# Fitting a nanobody to ferrous iron transport protein A

A surface that mixes nonpolar side chains, positive charges and an exposed strand edge poses a chemical problem: a binder must displace water from the nonpolar groups without leaving the polar ones unpartnered. Ferrous iron transport protein A from Bacillota presents such a surface, and the binder here is a nanobody (VHH). All structures and outcomes are computed predictions, and none comes from an assay.

Target sequence: MRLCEGEVGKTYQVQSMKMAMQTERRLEALGLTPGGHIVVMNKKPRGAMIVKFRGSRFAIGRSMTEKIIVKEASAT

Starting nanobody: EVQLVESGGGLVQAGGFLRLSCELRGSISSIGSMAWFRQAPGKEREFVAGMDSDGDSTEFVKGRFTISRDNAKSTVYLQMSSLKPEDTAIYFCARVDDNFIPLEDGLYDYWGRGTQVTVSS

Predicted starting complex, target first:
């Protein structure tokens, strides 16, 4: 599922990102990588979000939230 | 060398208006994300508003503070309205070379010196 479809209060595991190489490298440096976990803290209209990963909070726009593919981080 | 130069602070009566400016100076290839933080006496520095490189904004002061940007001038603004005494703080401009807005002050690369805003009752 796309991150922009995520629910407030849920944790998701990143599967893939389809964006420019420079942008992916910046996110990797911050710890947002495939297999990493991201918490949806708040949703703004039109798909922008406040998220938390590796203990830090970020506001990210729809152009990114629609390109980050995630799955629910549920117990197996 | 990158510098952030803040201006527009001062003393204002409650209910008043101020417009803060932050000019990004130096050799820089991308605008990045720019944000305003504030620190009241005895408090931790807190996020106020930010704008990413795509122009998406995030504003924490409900309906009273608006962030805007003039890319031709490499300047970001904080329009403050309906000011209250609790808005009294040093306001800092910050920048990071990312296309998203960190809400944690420790993730920003460059900081302005701050401008004092004092709101009297």
């Amino acid at each position: 599922m796309r991150l922009c479809e995520g629910e407030v209060g849920k944790t998701y595991q990143v599967q893939s990102m389809k964006m420019a190489m420079q942008t992916e490298r910046r996110l990797e440096a911050l710890g947002l990588t495939p297999g990493g976990h991201i918490v949806v803290m708040n949703k703004k209209p039109r798909g922008a979000m406040i998220v938390k990963f590796r203990g830090s909070r970020f506001a990210i726009g729809r152009s990114m939230t629609e390109k980050i593919i995630v799955k629910e981080a549920s117990a197996t | 060398e990158v510098q952030l130069v803040e201006s527009g602070g001062g003393l204002v009566q409650a209910g008043g208006f101020l417009r803060l400016s932050c000019e990004l100076r130096g050799s820089i290839s991308s605008i990045g994300s720019m944000a305003w933080f504030r620190q009241a006496p005895g408090k931790e520095r807190e996020f106020v508003a930010g704008m990413d490189s795509d122009g998406d904004s995030t504003e924490f002061v409900k309906g009273r503070f608006t962030i805007s940007r003039d890319n031709a001038k490499s300047t970001v603004y904080l329009q403050m309205s309906s000011l209250k005494p609790e808005d009294t703080a040093i306001y800092f401009c910050a920048r990071v070379d990312d296309n998203f807005i960190p809400l944690e002050d420790g993730l920003y690369d460059y900081w302005g010196r701050g401008t004092q805003v004092t709101v009297s009752s």

Numbering is sequential along each chain and follows no antibody scheme. The nanobody's CDR3 loop pairs with the target strand at Arg57 and Ala59 and reaches the helix bearing Arg26, while CDR2 meets target Lys44 and Ser63. Each mutant is built from, and compared with, the parent sequence, meaning the best design so far.

## 1. Glutamate 104 to tyrosine

Binder Glu104 rests against target Ser56 and holds target Arg57 through a salt bridge and a hydrogen bond to its backbone. Tyrosine here is predicted to weaken binding greatly, so the parent sequence stands. The ring lies against target Phe58, the pose shifts, and binder Phe100 loses touch with that same residue. Glutamate's polar bonds probably help position the loop.

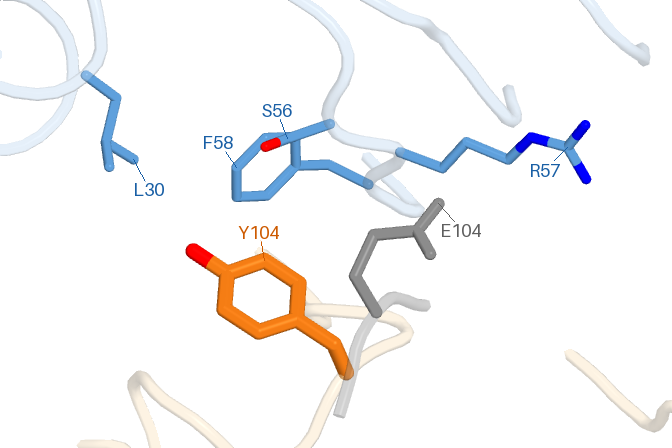
Glutamate 104 to tyrosine, with the old side chain gray, the new one orange, and target Leu30, Ser56, Arg57 and Phe58 blue. Here and below, any dashes link polar atoms that lie close in one sampled model; a bond that most other predictions lack is treated as absent in the text.

## 2. Asparagine 99 to glutamate

Binder Asn99 only grazes target Thr23, Arg26 and Met64. The glutamate mutant is predicted to bind worse and is dropped. Glu99 settles against target Thr23 and Met64, and binder Asp56 gains a hydrogen bond to the target backbone at Arg62, but binder Phe100 leaves target Leu30. Another negative charge beside binder Asp97 and Asp98 may disturb the loop.

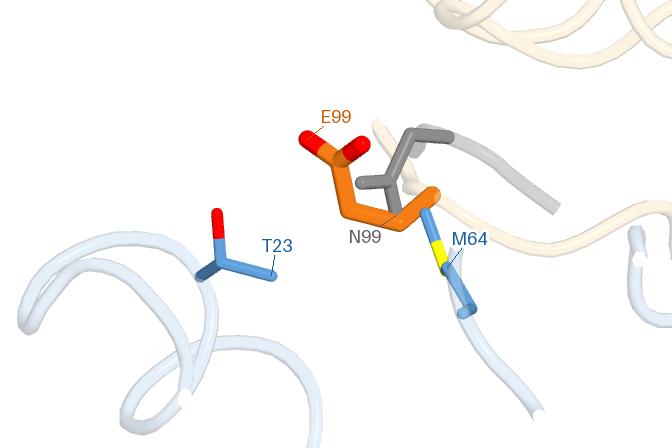
Asparagine 99 to glutamate, with target Thr23 and Met64.

## 3. Threonine 58 to phenylalanine

In CDR2, Thr58 forms a hydrogen bond with target Lys44 and touches target Ala59. With phenylalanine the modelled interface improves, and this mutant becomes the parent sequence. The ring covers target Ala48, Ile50 and Ala59, and burying this nonpolar patch likely outweighs the lost hydrogen bond. Elsewhere, binder Asp98 gains a hydrogen bond to target Thr23 and binder Asp109 a salt bridge to target Arg26, while binder Leu103 loses contact with target Ile50.

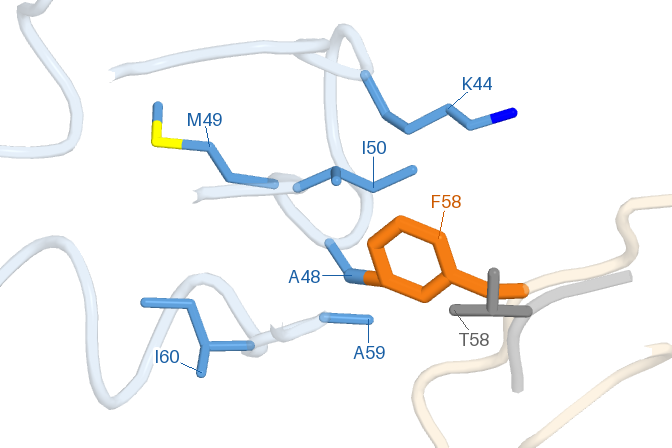
Threonine 58 to phenylalanine, among target Lys44, Ala48, Ile50 and Ala59.

## 4. Phenylalanine 100 to glycine and aspartate 109 to serine

Binder Phe100 nestles among target Arg26, Leu27, Leu30, Phe58 and Met64, while binder Asp109 pairs with that arginine. Predicted affinity is far lower with these replacements, and neither is kept. The nanobody can no longer be placed reliably on the target. Emptying a hydrophobic pocket and loosening the loop with glycine is a plausible cause, though the serine's share cannot be separated.

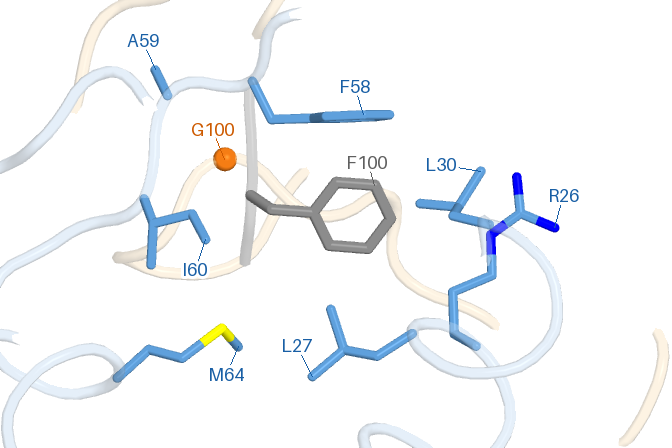
Phenylalanine 100 to glycine, with target Arg26, Leu27, Leu30, Phe58 and Met64.

## 5. Aspartate 54 to asparagine and phenylalanine 100 to methionine

Binder Asp54 makes a hydrogen bond to target Ser63, and binder Phe100 occupies the pocket between helix and strand. Predicted binding is about unchanged, so the parent sequence stays. Asn54 keeps the hydrogen bond. Met100 touches target Leu27, Leu30 and Phe58 and reaches Leu32, Phe53 and Ile60, while target Arg26 switches partners from binder Asp109 to Asp97. A flexible nonpolar chain seems able to stand in for the ring, although the replacements could offset each other.

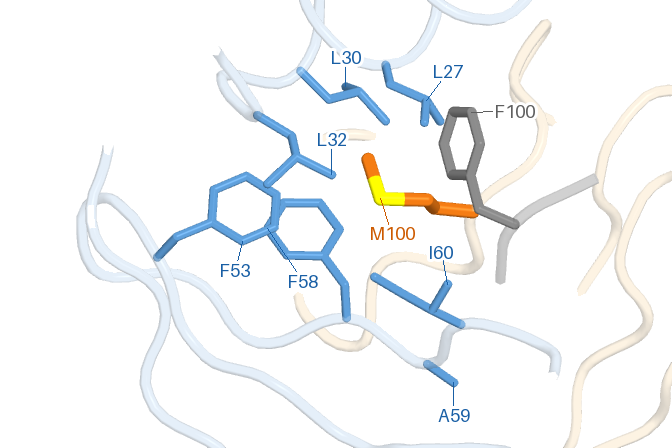
Phenylalanine 100 to methionine, among target Leu27, Leu30, Leu32, Phe53, Phe58 and Ile60.

## 6. Valine 96 to threonine and isoleucine 101 to tyrosine

Binder Val96 just brushes target Arg26. Binder Ile101 lies against target Ala59, their backbones joined by a hydrogen bond. Together the replacements are predicted to strengthen binding, and both enter the parent sequence. Thr96 has no lasting contact, and Tyr101 preserves isoleucine's interactions. Nearby, binder Phe100 gains target Ile60, binder Leu103 regains target Ile50, and binder Asp98 leaves target Thr23 to take over the Arg26 salt bridge from Asp109. The loop may sit better overall, but neither replacement can be credited alone.

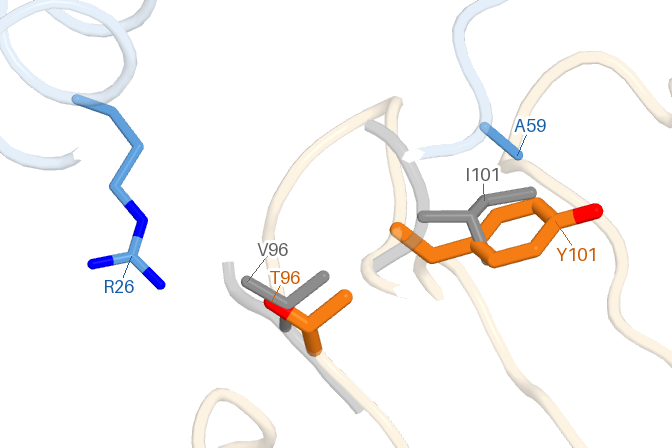
Isoleucine 101 to tyrosine and valine 96 to threonine, with target Arg26 and Ala59.

## 7. Asparagine 99 to arginine

Binder Asn99 now skims target Thr23 and Met64. Arginine makes little difference to predicted affinity and is not adopted. It forms a hydrogen bond to target Ser63, which may only repay the cost of ordering a long side chain and stripping away its water.

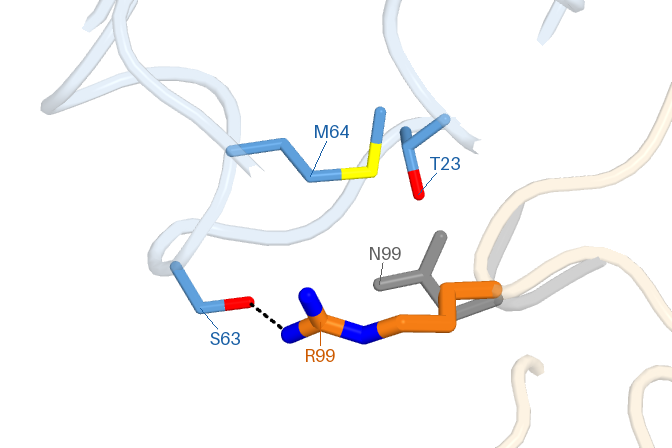
Asparagine 99 to arginine, beside target Thr23, Ser63 and Met64.

## 8. Serine 57 to aspartate

The backbone of binder Ser57 makes a hydrogen bond to target Lys44. The aspartate mutant is expected to bind about as well, leaving the parent sequence in place. Asp57 keeps that bond and adds a salt bridge to the lysine. Water competes well for surface charges, which may be why the pairing brings no clear gain.

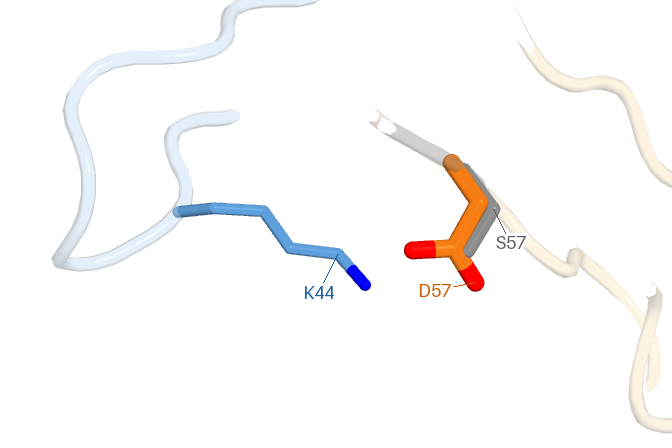
Serine 57 to aspartate, beside target Lys44.

## 9. Aspartate 109 to alanine

In the current parent sequence, binder Asp109 has no persistent contact with the target. The alanine mutant is expected to be a stronger binder and is carried forward. Ala109 makes no lasting contact either, so the contacts do not explain the gain. An indirect effect on the charge or shape of CDR3 is possible.

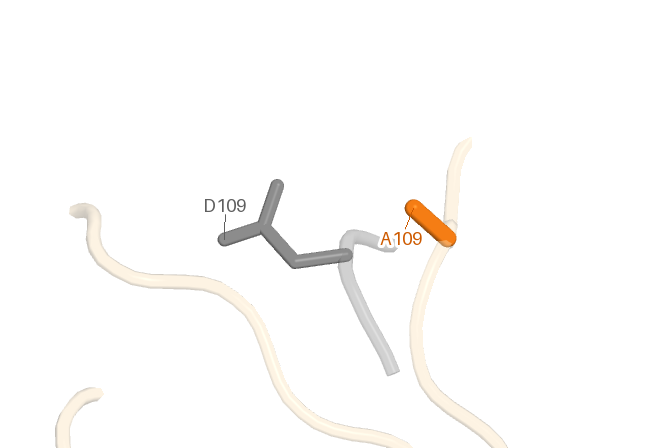
Aspartate 109 to alanine, with no target residue near enough to draw.

## 10. Asparagine 99 to tryptophan and phenylalanine 100 to tyrosine

Binder Asn99 lightly touches target Thr23 and Met64, and binder Phe100 contacts target Arg26, Leu27, Leu30, Phe58, Ile60 and Met64. The modelled interface deteriorates sharply, and the mutant is discarded. Trp99 presses against target Thr23, Leu27, Ile60 and Met64, while Tyr100 lacks the contacts with Arg26 and Met64. The rings may compete for one pocket, or the tyrosine hydroxyl may be costly to bury.

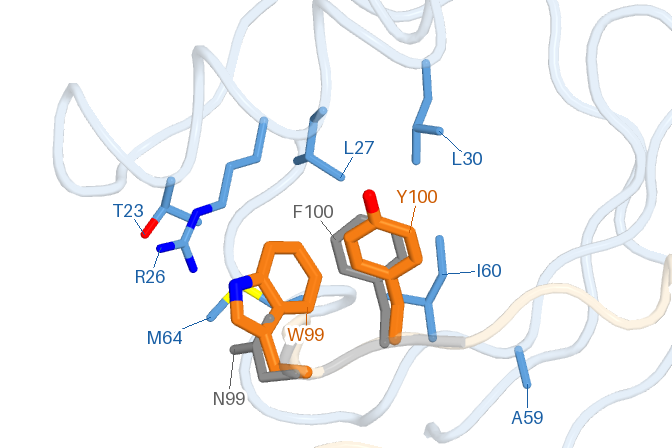
Phenylalanine 100 to tyrosine and asparagine 99 to tryptophan, with target Thr23, Arg26, Leu27, Leu30, Ile60 and Met64.

## 11. Tyrosine 101 to isoleucine and proline 102 to phenylalanine

Binder Tyr101 pairs with target Ala59, and binder Pro102 leans on target Phe58. This mutant is predicted to bind much worse and is set aside. Ile101 keeps the backbone pairing, and Phe102 touches target Leu30 and Phe58. However, binder Phe58 loses target Asn42 and Met49, and binder Glu104 fits less closely against target Arg57. Proline's rigidity may shape the loop, although restoring isoleucine could also contribute.

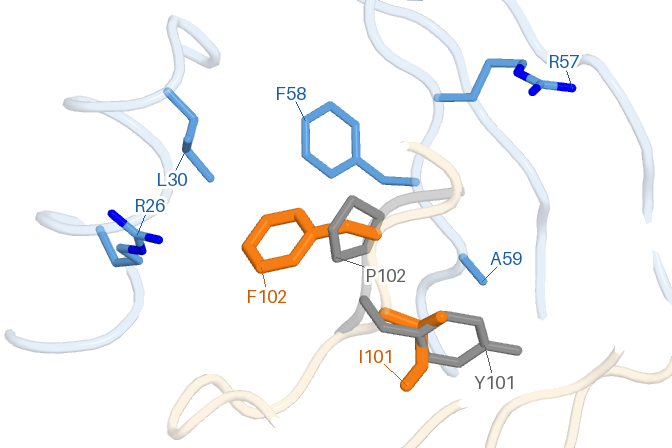
Tyrosine 101 to isoleucine and proline 102 to phenylalanine, with target Leu30, Arg57, Phe58 and Ala59.

## 12. Aspartate 98 to glutamate and leucine 107 to alanine

Binder Asp98 forms a salt bridge with target Arg26, and binder Leu107 touches target Phe58. Predicted affinity is lower for this pair, so the parent sequence is retained. Glu98 still touches the arginine but forms no bridge despite its charge, and Ala107 falls out of contact. Either loss could account for the decline.

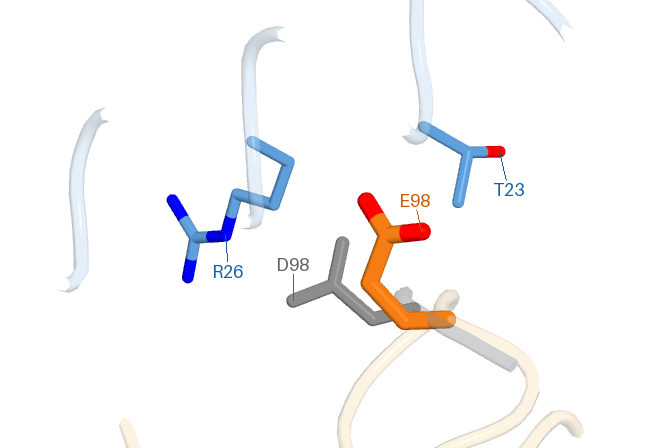
Aspartate 98 to glutamate, with target Thr23 and Arg26.

## 13. Leucine 103 to glutamate

Binder Leu103 lies across target Ile50, Arg57, Phe58 and Ala59, and its backbone bonds to that of Arg57. Glutamate is predicted to weaken binding severely and is rejected. No dependable arrangement of the complex emerges. Burying a carboxylate on this largely nonpolar surface is probably too costly, even with an arginine close by.

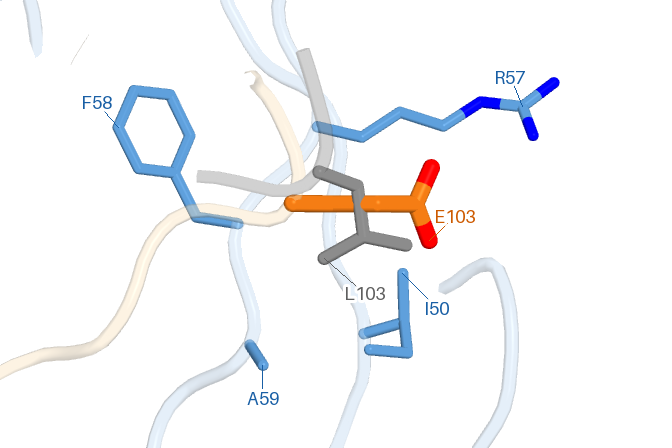
Leucine 103 to glutamate, with target Ile50, Arg57, Phe58 and Ala59.

## 14. Aspartate 98 to tyrosine and phenylalanine 100 to isoleucine

Binder Asp98 pairs with target Arg26 beside the pocket that binder Phe100 fills. The mutant is expected to be a weaker binder and is not kept. Tyr98 touches the arginine without a salt bridge. Ile100 retains target Leu27, Phe58, Ile60 and Met64 but misses Arg26 and Leu30. The lost charge pair, a less complete filling of the pocket, or both may be responsible.

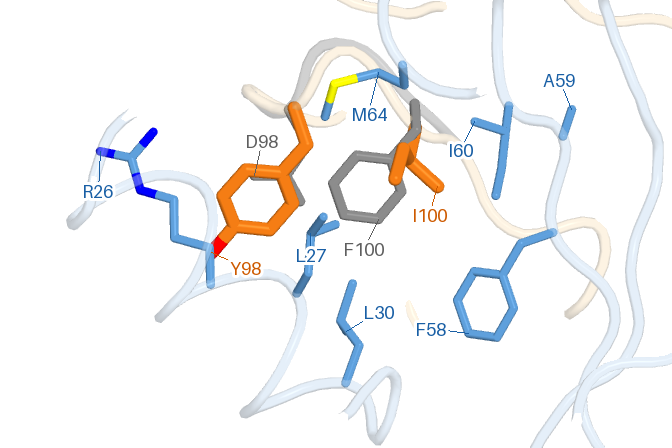
Phenylalanine 100 to isoleucine and aspartate 98 to tyrosine, with target Arg26, Leu27, Leu30, Phe58, Ile60 and Met64.

## 15. Asparagine 99 to serine

Binder Asn99 makes only glancing contact with target Thr23 and Met64. With serine the modelled interface holds steady, and the parent sequence remains. Ser99 grazes the same residues, suggesting that the asparagine amide contributes little.

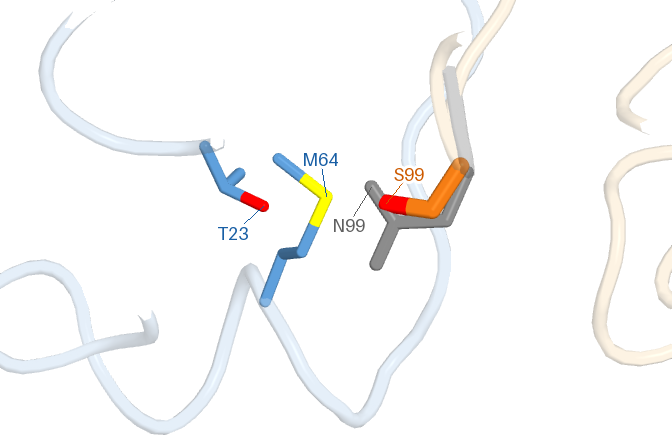
Asparagine 99 to serine, beside target Thr23 and Met64.

## 16. Proline 102 to tryptophan

Binder Pro102 sits against target Phe58. Tryptophan makes predicted affinity much lower, so proline stays. Trp102 reaches target Leu30 as well as Phe58, but other contacts give way: binder Phe58 loses target Ala59, binder Phe100 loses target Arg26, and binder Leu103 loses target Phe58. A bulky ring in place of compact, rigid proline probably unseats the surrounding interface, which also fits mutant 11.

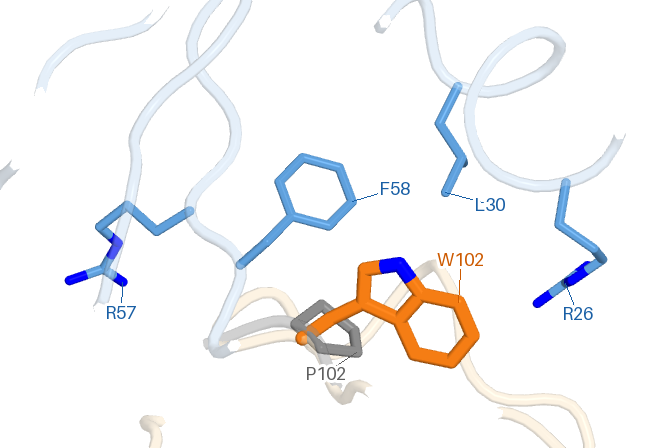
Proline 102 to tryptophan, with target Arg26, Leu30, Arg57 and Phe58.

## 17. Phenylalanine 58 to valine

Binder Phe58 spreads over target Asn42, Lys44, Ala48, Met49, Ile50 and Ala59. The valine mutant is predicted to bind worse and is dropped. Val58 reaches only target Ile50, and binder Asp56 loses target Ala48. Since both valine and threonine trail phenylalanine, this patch appears to reward breadth as well as nonpolar character.

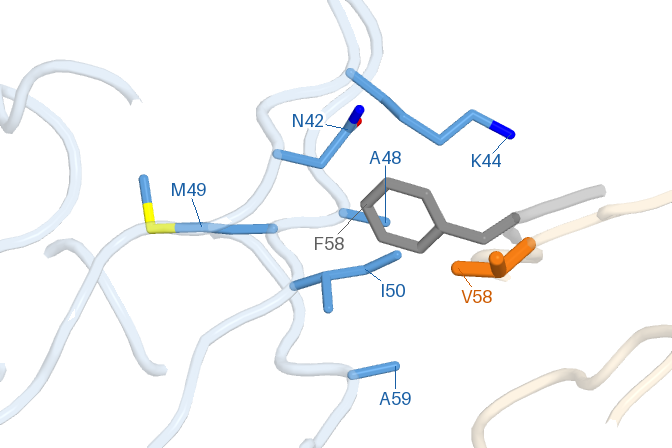
Phenylalanine 58 to valine, with target Asn42, Lys44, Ala48, Met49, Ile50 and Ala59.

## The resulting design

The best design is mutant 9, which is predicted to bind far better than the starting nanobody. It carries threonine 58 to phenylalanine, valine 96 to threonine, isoleucine 101 to tyrosine and aspartate 109 to alanine, and its interface is modelled with confidence.

Final sequence: EVQLVESGGGLVQAGGFLRLSCELRGSISSIGSMAWFRQAPGKEREFVAGMDSDGDSFEFVKGRFTISRDNAKSTVYLQMSSLKPEDTAIYFCARTDDNFYPLEDGLYAYWGRGTQVTVSS

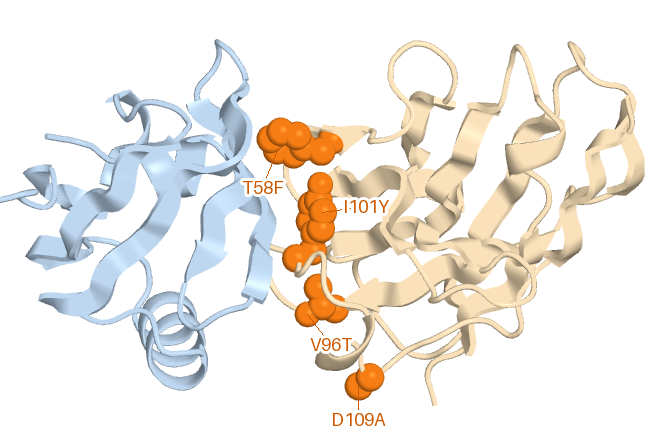
The whole final complex, with the target pale blue, the binder pale orange and side chains that differ from the start as orange spheres.

## What this target wants from a binder

The predictions favor a CDR3 whose backbone, at positions 101 and 103, pairs with target Ala59 and Arg57 amid well-fitted nonpolar side chains. Binder position 100 suits phenylalanine, or possibly methionine, in the pocket by target Leu27 and Leu30. Position 102 suits compact proline, and position 103 a hydrophobic leucine. In CDR2, a broad aromatic ring at 58 covers the patch around target Ile50.

Around this core, the predictions favor binder Glu104 opposite target Arg57. Binder Asp98 and Leu107 are supported only as a pair, as are Thr96 and Tyr101, while alanine is preferred to aspartate at 109. Extra polar bonds from binder positions 57 and 99 bring no evident benefit.

The predictions disfavor glutamate at binder positions 99 and 103, bulky rings at 102, tyrosine at 104 and small side chains at 58. Glycine, tyrosine and isoleucine at 100 are suspect too, though each appears only alongside another replacement. At this site, a new contact is seldom predicted to be worth disturbing the existing core.